These notes follow a small designed protein, a minibinder of 74 residues, against N-acyltransferase YncA from Akkermansia. Enzymes of this family move an acyl group onto an amino group of another molecule. The target chain used here, which may be only one domain of the protein, is: MNMVEKIVFEPLADSHREAVIRIFNHYVMNGTAAFSDAELPESFYPHILERVKGYPAYAVVDCRTGEVVGFCFLSAYKPVPTFRETATVTYFIAPSHLGRGIGRMCLGRLEEDAVKQGIRHIIAEISSENEQSMSFHASQGFIHAGRLKNIGFKLGRTFDIVYMQKEIK

The starting binder, the first incumbent, is: GIATLIDVLRRRYRMDMGPLEVALEKALAESGGDVLDEATIDRLYDLYLKFMVDKAGPLASVLSKEEFEEAVRR

In silico complex, binder last:
């Protein structure tokens, strides 16, 4: 019997503010998985909530501790009707909880909701330095859609942006 | 002033800041126009944050409040 990590998905809400911003800022300051080069203030969080309103958006909560250990959401690929069936996926997992299948659980929950909402395409935008994310998305049925070379600059170095996409039914 | 802030933002983000400039000038005028008290700075900063999330997405890079305030006060 496989023991699945015990987590629960809570709709993103104000109570998750500190944890979400803290988790994201870890990735802002440590590598290129987050593309921002400066920490977000907590006062940015209500605007995140408004921007993802109407899309699946969750805090990932450890059932045993009640600790927020990640977050995930879909958001508009572009905020115009032409692209209303296309979303970009975002998720970040606290470093202490990496490698436990949580990313797979996040994507599964987001896809399930996306289908119900009429979303047909999900796009992942991935740093070329994040081979693990590229392998993960490929394992989940995303296909390579393109690679823009050397367009990122962060932490004193250049990196590529890899686009992967999945059509969902 | 707001013009100084807009110059800073244009250099950093390479975005059309015209709509933001209009919104900030309107909000400053509605607050009495000449006094940059803490409440006015908070309001301007919140407008800036909303503009950035709308234009650059939910995880956009933004100035800290301190950087924002310094530019507005120049």
């Amino acid at each position: 019997m496989n023991m699945v990590e015990k987590i629960v998905f809570e709709p993103l809400a104000d109570s998750h503010r500190e944890a979400v911003i803290r988790i994201f800022n870890h990735y802002v300051m440590n590598g290129t998985a987050a593309f921002s080069d400066a920490e977000l203030p907590e006062s940015f969080y209500p605007h995140i909530l408004e921007r993802v309103k109407g899309y699946p958006a969750y805090a990932v909560v450890d059932c045993r501790t009640g600790e927020v250990v990640g977050f995930c959401f879909l958001s508009a690929y572009k905020p115009v009707p032409t692209f209303r069936e296309t979303a970009t996926v975002t998720y970040f997992i606290a470093p202490s909880h990496l490698g436990r299948g949580i990313g797979r659980m996040c994507l599964g929950r987001l896809e399930e909701d996306a289908v119900k909402q009429g979303i047909r395409h999900i796009i992942a935008e991935i740093s070329s330095e994040n081979e693990q994310s590229m392998s993960f998305h490929a394992s989940q049925g995303f296909i390579h859609a393109g690679r823009l070379k050397n367009i990122g600059f962060k932490l004193g170095r250049t990196f590529d942006i890899v686009y992967m996409q999945k059509e969902i039914k | 002033g707001i013009a100084t802030l807009i110059d800073v933002l244009r250099r950093r983000y390479r975005m059309d800041m015209g709509p933001l400039e209009v919104a900030l000038e309107k909000a400053l005028a509605e607050s009495g126009g000449d006094v940059l008290d803490e409440a006015t700075i908070d309001r301007l900063y919140d407008l800036y944050l909303k503009f950035m999330v709308d234009k650059a997405g939910p995880l956009a890079s933004v100035l800290s409040k301190e950087e924002f305030e310094e530019a507005v006060r120049r």

The site on the target combines three kinds of surface. A helix supplies Ser43, Phe44, His47, Ile48, Arg51 and Val52, and Phe24 comes from another helical stretch. Strands add Phe71, Phe73, Ser75, Thr90 and Phe92, while a loop contributes Ser36, Asp37, Ala38, Leu40 and Pro41. So there is a greasy, aromatic floor with charged and polar groups around it.

The starting binder is modelled to meet this site mainly through its helix 3 and the loop that follows. Binder Leu49, Lys50 and Val53 lie against the target helix, and Asp46 hydrogen-bonds to target His47. In the loop, Pro58, Leu59 and Val62 cover hydrophobic ground, and Ser61 sits by target Ser36 and Asp37. From helix 1, Arg12 forms a salt bridge with target Asp37. Every structure and every outcome below is computed: a structure prediction model's view of the interface, not a laboratory assay, decides how each mutant compares. Each mutant is built on the incumbent of its moment.

The first mutant carries p.Ser61Asp, in the binder's loop: binding is predicted to deteriorate versus the incumbent. The original serine touches target Ser36 and hydrogen-bonds to target Asp37. The aspartate has no reliably modelled position. A likely reason is charge: a second acid beside Asp37 should be repelled. The incumbent stays.

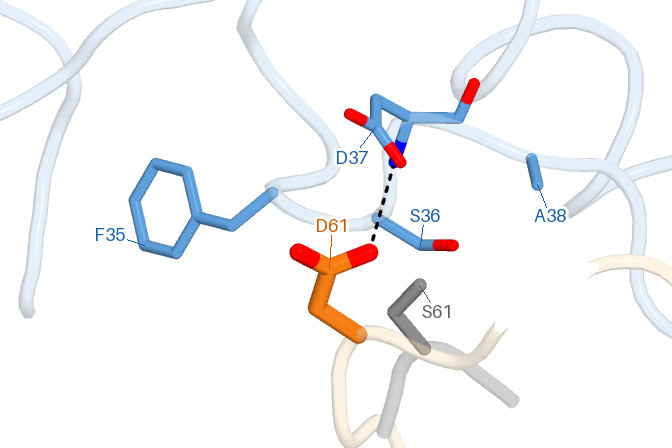
Close-up of p.Ser61Asp, with the old side chain gray, the new one orange and target residues Phe35, Ser36, Asp37 and Ala38 blue. These views use one predicted model apiece and draw its polar contacts as dashes; the text follows the consensus of the predictions, so the two can differ.

The next mutant combines p.Arg12Lys, p.Gly18Ser, p.Leu49Phe and p.Glu69Lys. There is reason to expect that this set makes binding to the target weaker. Before the change, Arg12 pairs with target Asp37 and Leu49 lies against target Ser43, Phe44 and His47; Gly18 and Glu69 have no steady contact. None of the four new residues is placed with confidence. The bulkier phenylalanine may fit poorly, but the mutations come together, so none can be singled out. The incumbent stays.

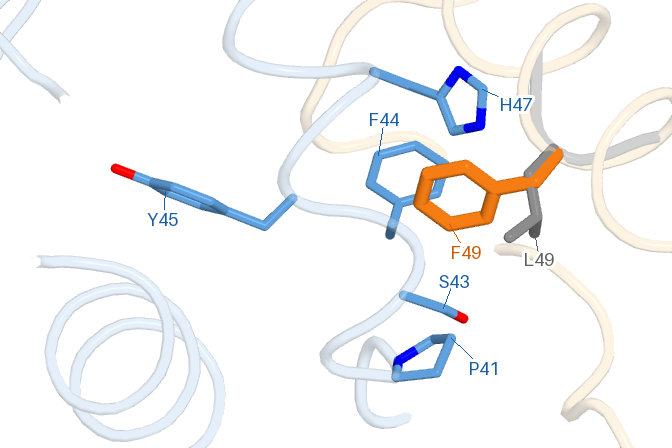
Close-up of p.Leu49Phe, laid onto the earlier design's pose, with target residues Pro41, Ser43, Phe44, Tyr45 and His47.

Now p.Tyr45Arg, on binder helix 3; binding to the target drops, per model. Tyr45 only grazes target Pro41 and Ser43, and the arginine has no dependable pose there. One plausible reading is that a charged side chain gains little beside proline, where an aromatic ring can rest. The incumbent is unchanged.

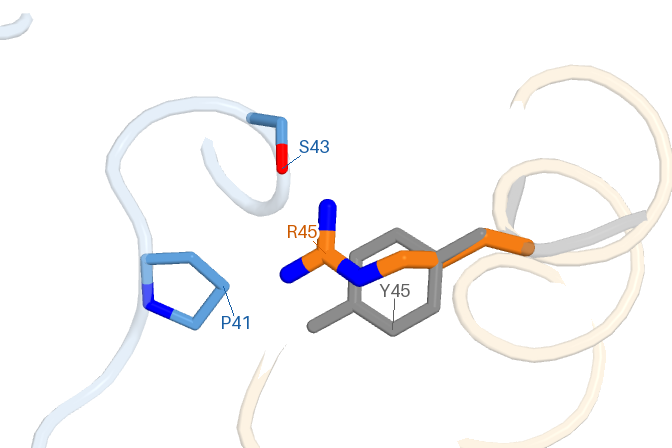
Close-up of p.Tyr45Arg, laid onto the earlier design's pose, with target residues Pro41 and Ser43.

Four mutations arrive together in the next mutant: p.Tyr45Phe, p.Lys50Leu, p.Val53Ala and p.Ser61Glu. The predicted affinity conferred by the set trails that of the incumbent. In the incumbent, Lys50 lies along target His47, Val53 covers target Phe44, His47 and Arg51, and Ser61 serves target Ser36 and Asp37. The model commits to no placement for the replacements. Glutamate at 61 again brings negative charge towards Asp37, a possible contributor, yet the bundle cannot say which mutation matters. It is not carried forward.

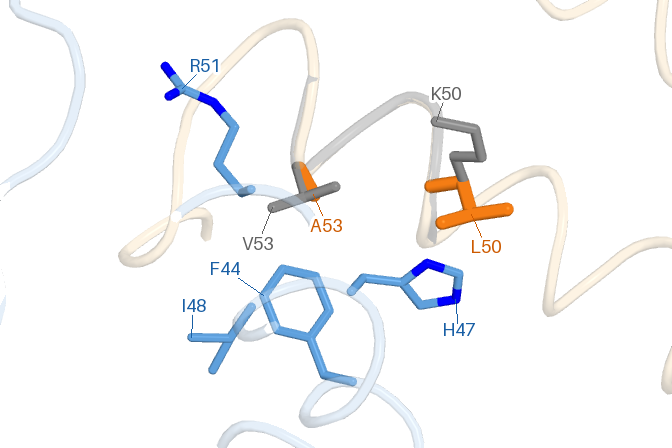
Close-up of p.Val53Ala and p.Lys50Leu, laid onto the earlier design's pose, with target residues Phe44, His47, Ile48 and Arg51.

Another combined mutant holds p.Leu49Ile, p.Lys50Leu, p.Val53Ile and p.Val62Phe. In our computational screen, it is predicted to weaken binding. All four positions touch the target beforehand: 49, 50 and 53 along its helix, and Val62 against target Pro41 and Phe44. Afterwards none has a trustworthy pose. Added bulk at 53 and 62 might crowd the interface, though that remains a guess about a group. The incumbent stays.

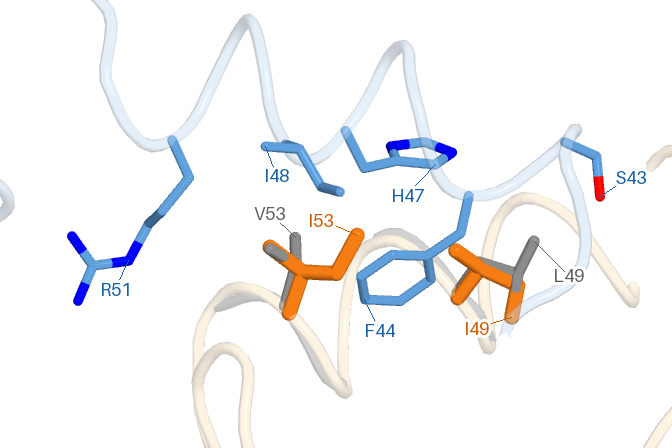
Close-up of p.Val53Ile and p.Leu49Ile, laid onto the earlier design's pose, with target residues Ser43, Phe44, His47, Ile48 and Arg51.

The next mutant has p.Ala60Leu, in the binder's loop: binding is expected to deteriorate versus the incumbent. The alanine makes only light contact with target Ser36, Leu40 and Phe44. Leucine is also hydrophobic, but larger, and its position is not predicted with confidence. Size is the probable difficulty, since polarity hardly changes. The incumbent remains.

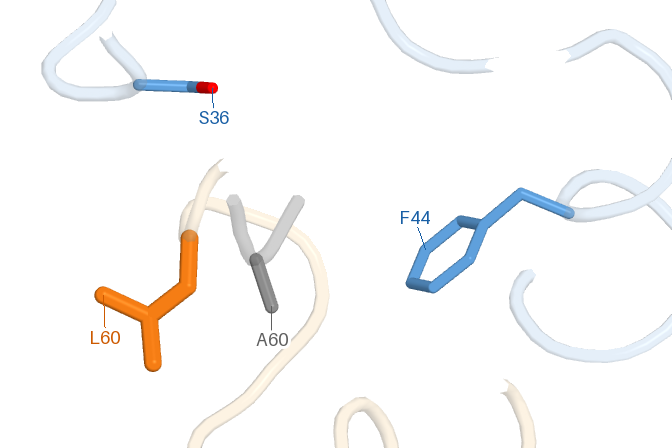
Close-up of p.Ala60Leu, laid onto the earlier design's pose, with target residues Ser36 and Phe44.

Consider p.Lys50Phe, on helix 3. There is reason to expect that this mutation makes binding to the target weaker. The lysine lies against target His47; the phenylalanine has no settled pose. Stacking on histidine might look attractive on paper, but the model does not support it. Perhaps the loss of a long, polar, charged side chain matters here. The incumbent stays.

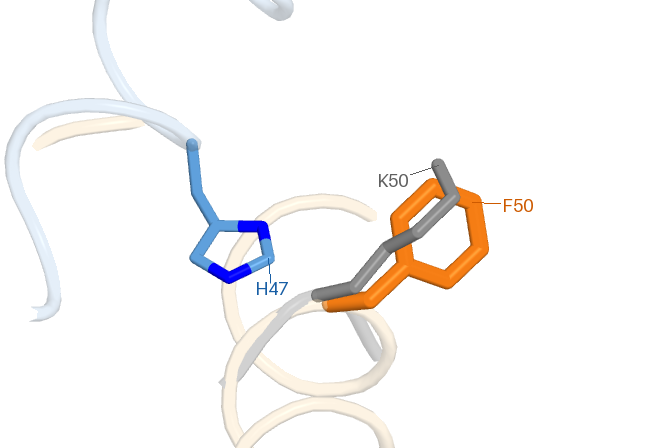
Close-up of p.Lys50Phe, with target residue His47.

Back to the loop, with p.Ala60Pro; binding to the target rises, per model. Pro60 now lies against target Phe44, and its backbone hydrogen-bonds to target Ser36. Its neighbor Ser61 trades plain contact with Ser36 for a hydrogen bond, and adds one to the backbone of Asp37, while Val62 lets go of Phe44. Proline's rigidity may help hold the loop in a useful shape. This mutant becomes the incumbent.

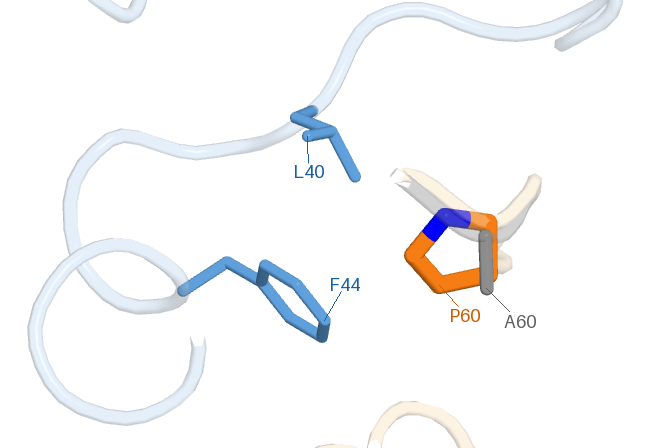
Close-up of p.Ala60Pro, with target residues Leu40 and Phe44.

On the new background comes p.Val53Ala, alone this time. The predicted affinity it confers exceeds that of the incumbent, and by a large margin. Yet the contacts are the same before and after: the residue touches target Phe44, His47 and Arg51, and its backbone hydrogen-bonds to Arg51. Contacts therefore don't explain the gain; a smaller side chain may relieve crowding. The same mutation also sits in the earlier group with Phe45, Leu50 and Glu61, a reminder that a group's result doesn't judge its members. This mutant is the new incumbent.

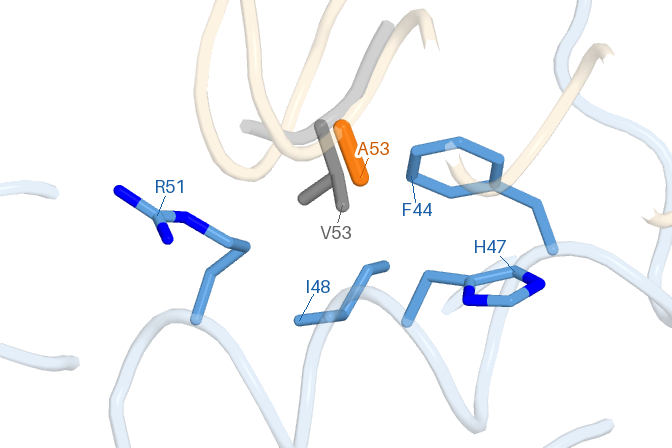
Close-up of p.Val53Ala, with target residues Phe44, His47, Ile48 and Arg51.

Next is p.Leu59Met, in the loop. In our computational screen, it is predicted to weaken binding. Leu59 rests on target Phe24 and Phe73; Met59 keeps both and adds Ile48 and Phe71. More contacts, then, but a poorer prediction, and the contact list offers no explanation. The incumbent stays.

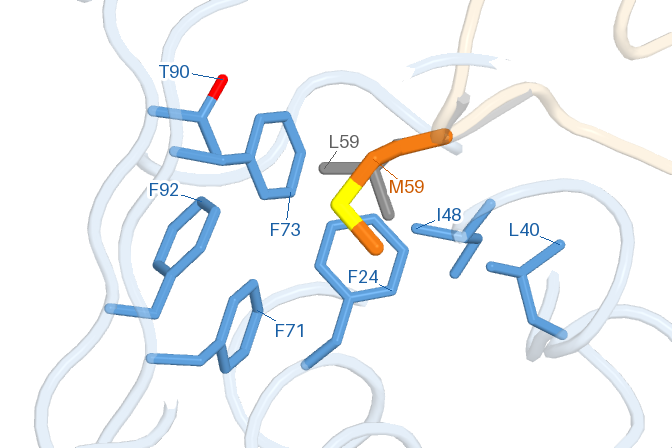
Close-up of p.Leu59Met, with target residues Phe24, Leu40, Ile48, Phe71, Phe73, Thr90 and Phe92.

The following mutant groups p.Asp46Leu, p.Leu49Ile, p.Ala53Gly and p.Val62Phe: binding is predicted to deteriorate sharply versus the incumbent. Asp46 hydrogen-bonds to target His47, Leu49 touches Ser43 and Phe44, Ala53 lies against the target helix, and Val62 meets target Leu40. All four replacements lack a confident position. Leucine at 46 cannot replace the hydrogen bond through its side chain, which may contribute, but the shares can't be divided. The incumbent is kept.

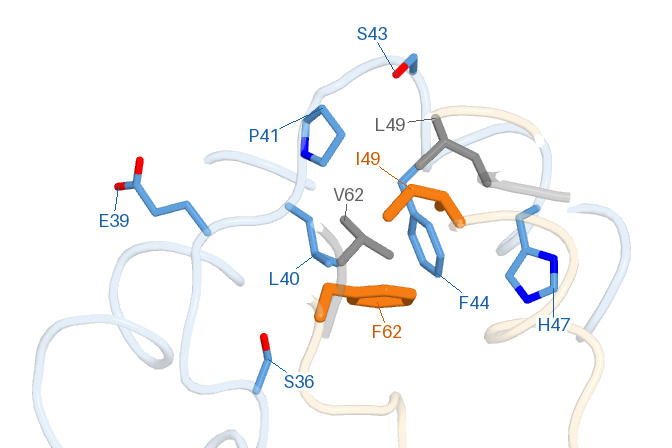
Close-up of p.Val62Phe and p.Leu49Ile, with target residues Ser36, Glu39, Leu40, Pro41, Ser43, Phe44 and His47.

Away from the interface, on helix 2, sits p.Lys26Glu. There is reason to expect that this mutation makes binding to the target neither stronger nor weaker. Neither the lysine nor the glutamate holds a steady target contact, so even a full charge reversal probably has little to act on. The incumbent stays.

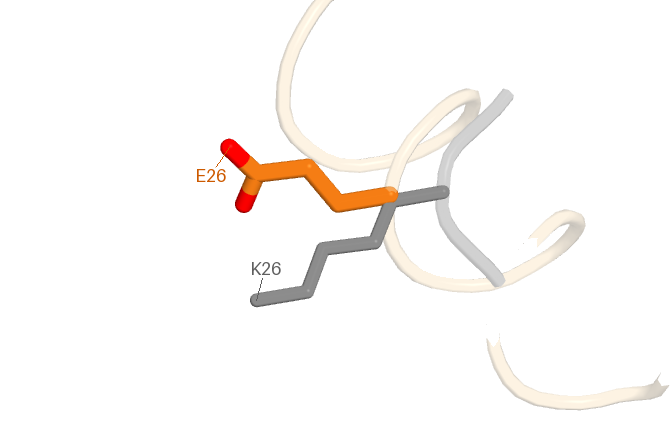
Close-up of p.Lys26Glu, where no target residue is close enough to be drawn.

Four more mutations come as a set: p.Asp46Gln, p.Pro58Met, p.Pro60His and p.Ser61Glu; binding to the target drops steeply, per model. The set replaces Asp46 at target His47, Pro58 on target Ile48, Arg51 and Phe73, Pro60 at Ser36 and Phe44, and Ser61 at Ser36 and Asp37. None of the newcomers is confidently placed. Losing two loop prolines could cost rigidity, though the set doesn't isolate that effect. The incumbent remains.

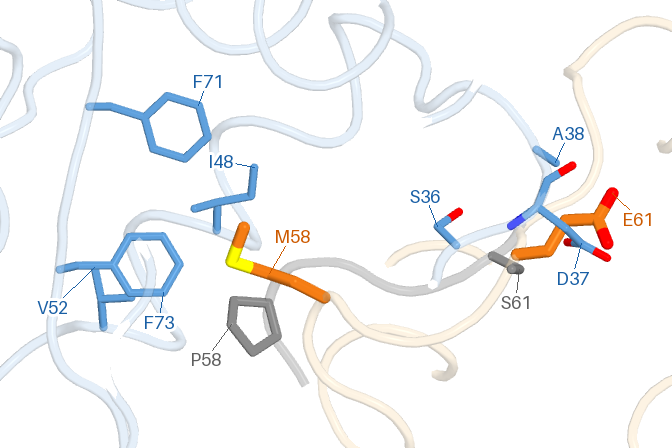
Close-up of p.Pro58Met and p.Ser61Glu, laid onto the earlier design's pose, with target residues Ser36, Asp37, Ala38, Ile48, Val52, Phe71 and Phe73.

On helix 3, p.Asp54Glu lengthens an acid by one carbon. The predicted affinity it confers equals that of the incumbent, near enough. Both acids sit lightly by target Arg51, and the neighboring Ala53 loses its contact with that arginine. The retained negative charge probably explains why so little changes. The incumbent stays.

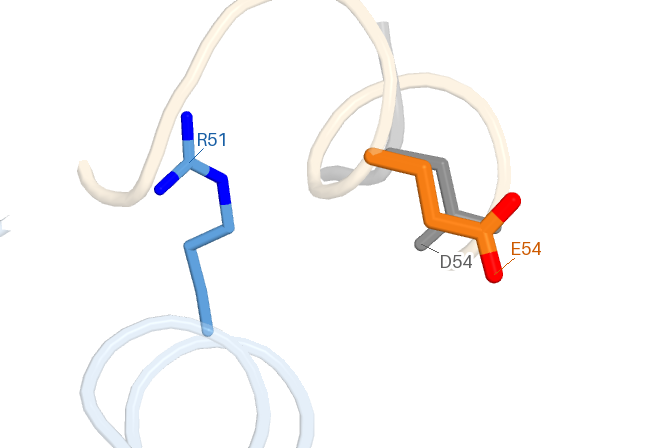
Close-up of p.Asp54Glu, with target residue Arg51.

Then a mutant with p.Tyr13His, p.Pro19Glu, p.Leu49Met and p.Glu69Ala. In our computational screen, it is predicted to strengthen binding. Only position 49 touches the target, and Met49 keeps Leu49's contacts with Ser43 and Phe44. Elsewhere, Val62 regains target Phe44. Methionine's flexibility may suit this patch, but the other three mutations could act through the binder's own fold, so credit stays shared. This mutant becomes the incumbent.

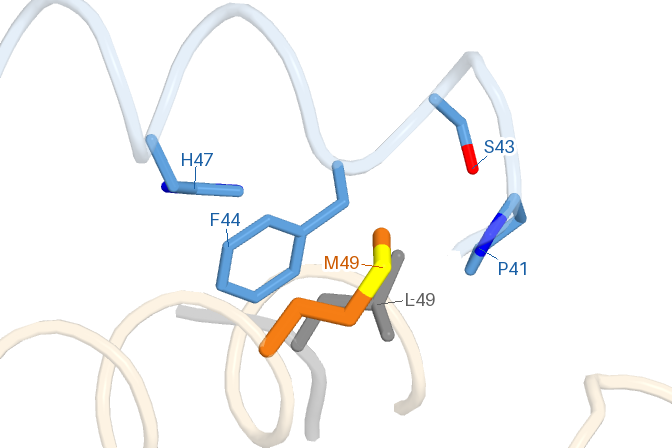
Close-up of p.Leu49Met, with target residues Pro41, Ser43, Phe44 and His47.

With no further mutants to compare, this incumbent is the overall best, and it is predicted to bind far better than the starting design. Its sequence is: GIATLIDVLRRRHRMDMGELEVALEKALAESGGDVLDEATIDRLYDLYMKFMADKAGPLPSVLSKEEFAEAVRR

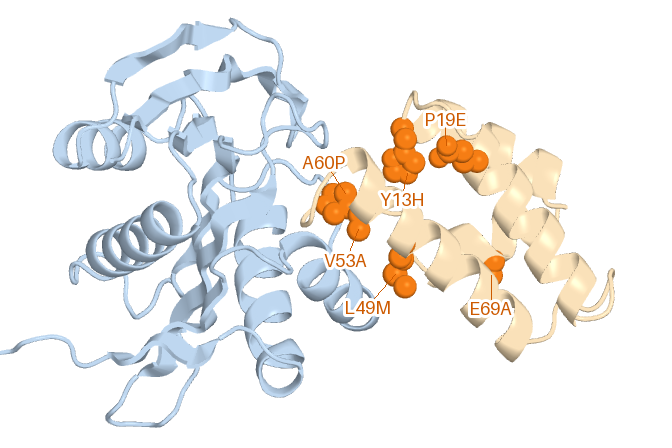
The whole final complex, with the target pale blue, the binder pale orange, and the side chains that differ from the start as orange spheres.

What does this target want from a binder? The predictions favor a helix and loop that share target Phe44. On the helix, position 53 favors a small alanine: it does well alone, while isoleucine and glycine appear only in weaker groups. Position 49 accepts leucine or methionine, with phenylalanine and isoleucine doubtful. Lysine suits 50, beside His47; phenylalanine alone does worse there, and leucine fares poorly in groups. Tyr45 is preferable to arginine near Pro41.

In the loop, proline at 60 is favored over alanine or leucine, and Leu59 over methionine on the aromatic floor. Pro58 and Val62 look worth keeping, though their replacements are tested only in groups.

For the polar rim, match charge. Keep a small, neutral serine at 61 and avoid acids beside Asp37; aspartate alone is enough to lower the prediction. Arg12 complements that same Asp37, and Asp46 meets His47, although neither is tested in isolation. At 54 either acid serves near Arg51. Above all, count contacts with caution: p.Leu59Met adds them and is predicted to do worse, while p.Val53Ala adds none and is predicted to do much better.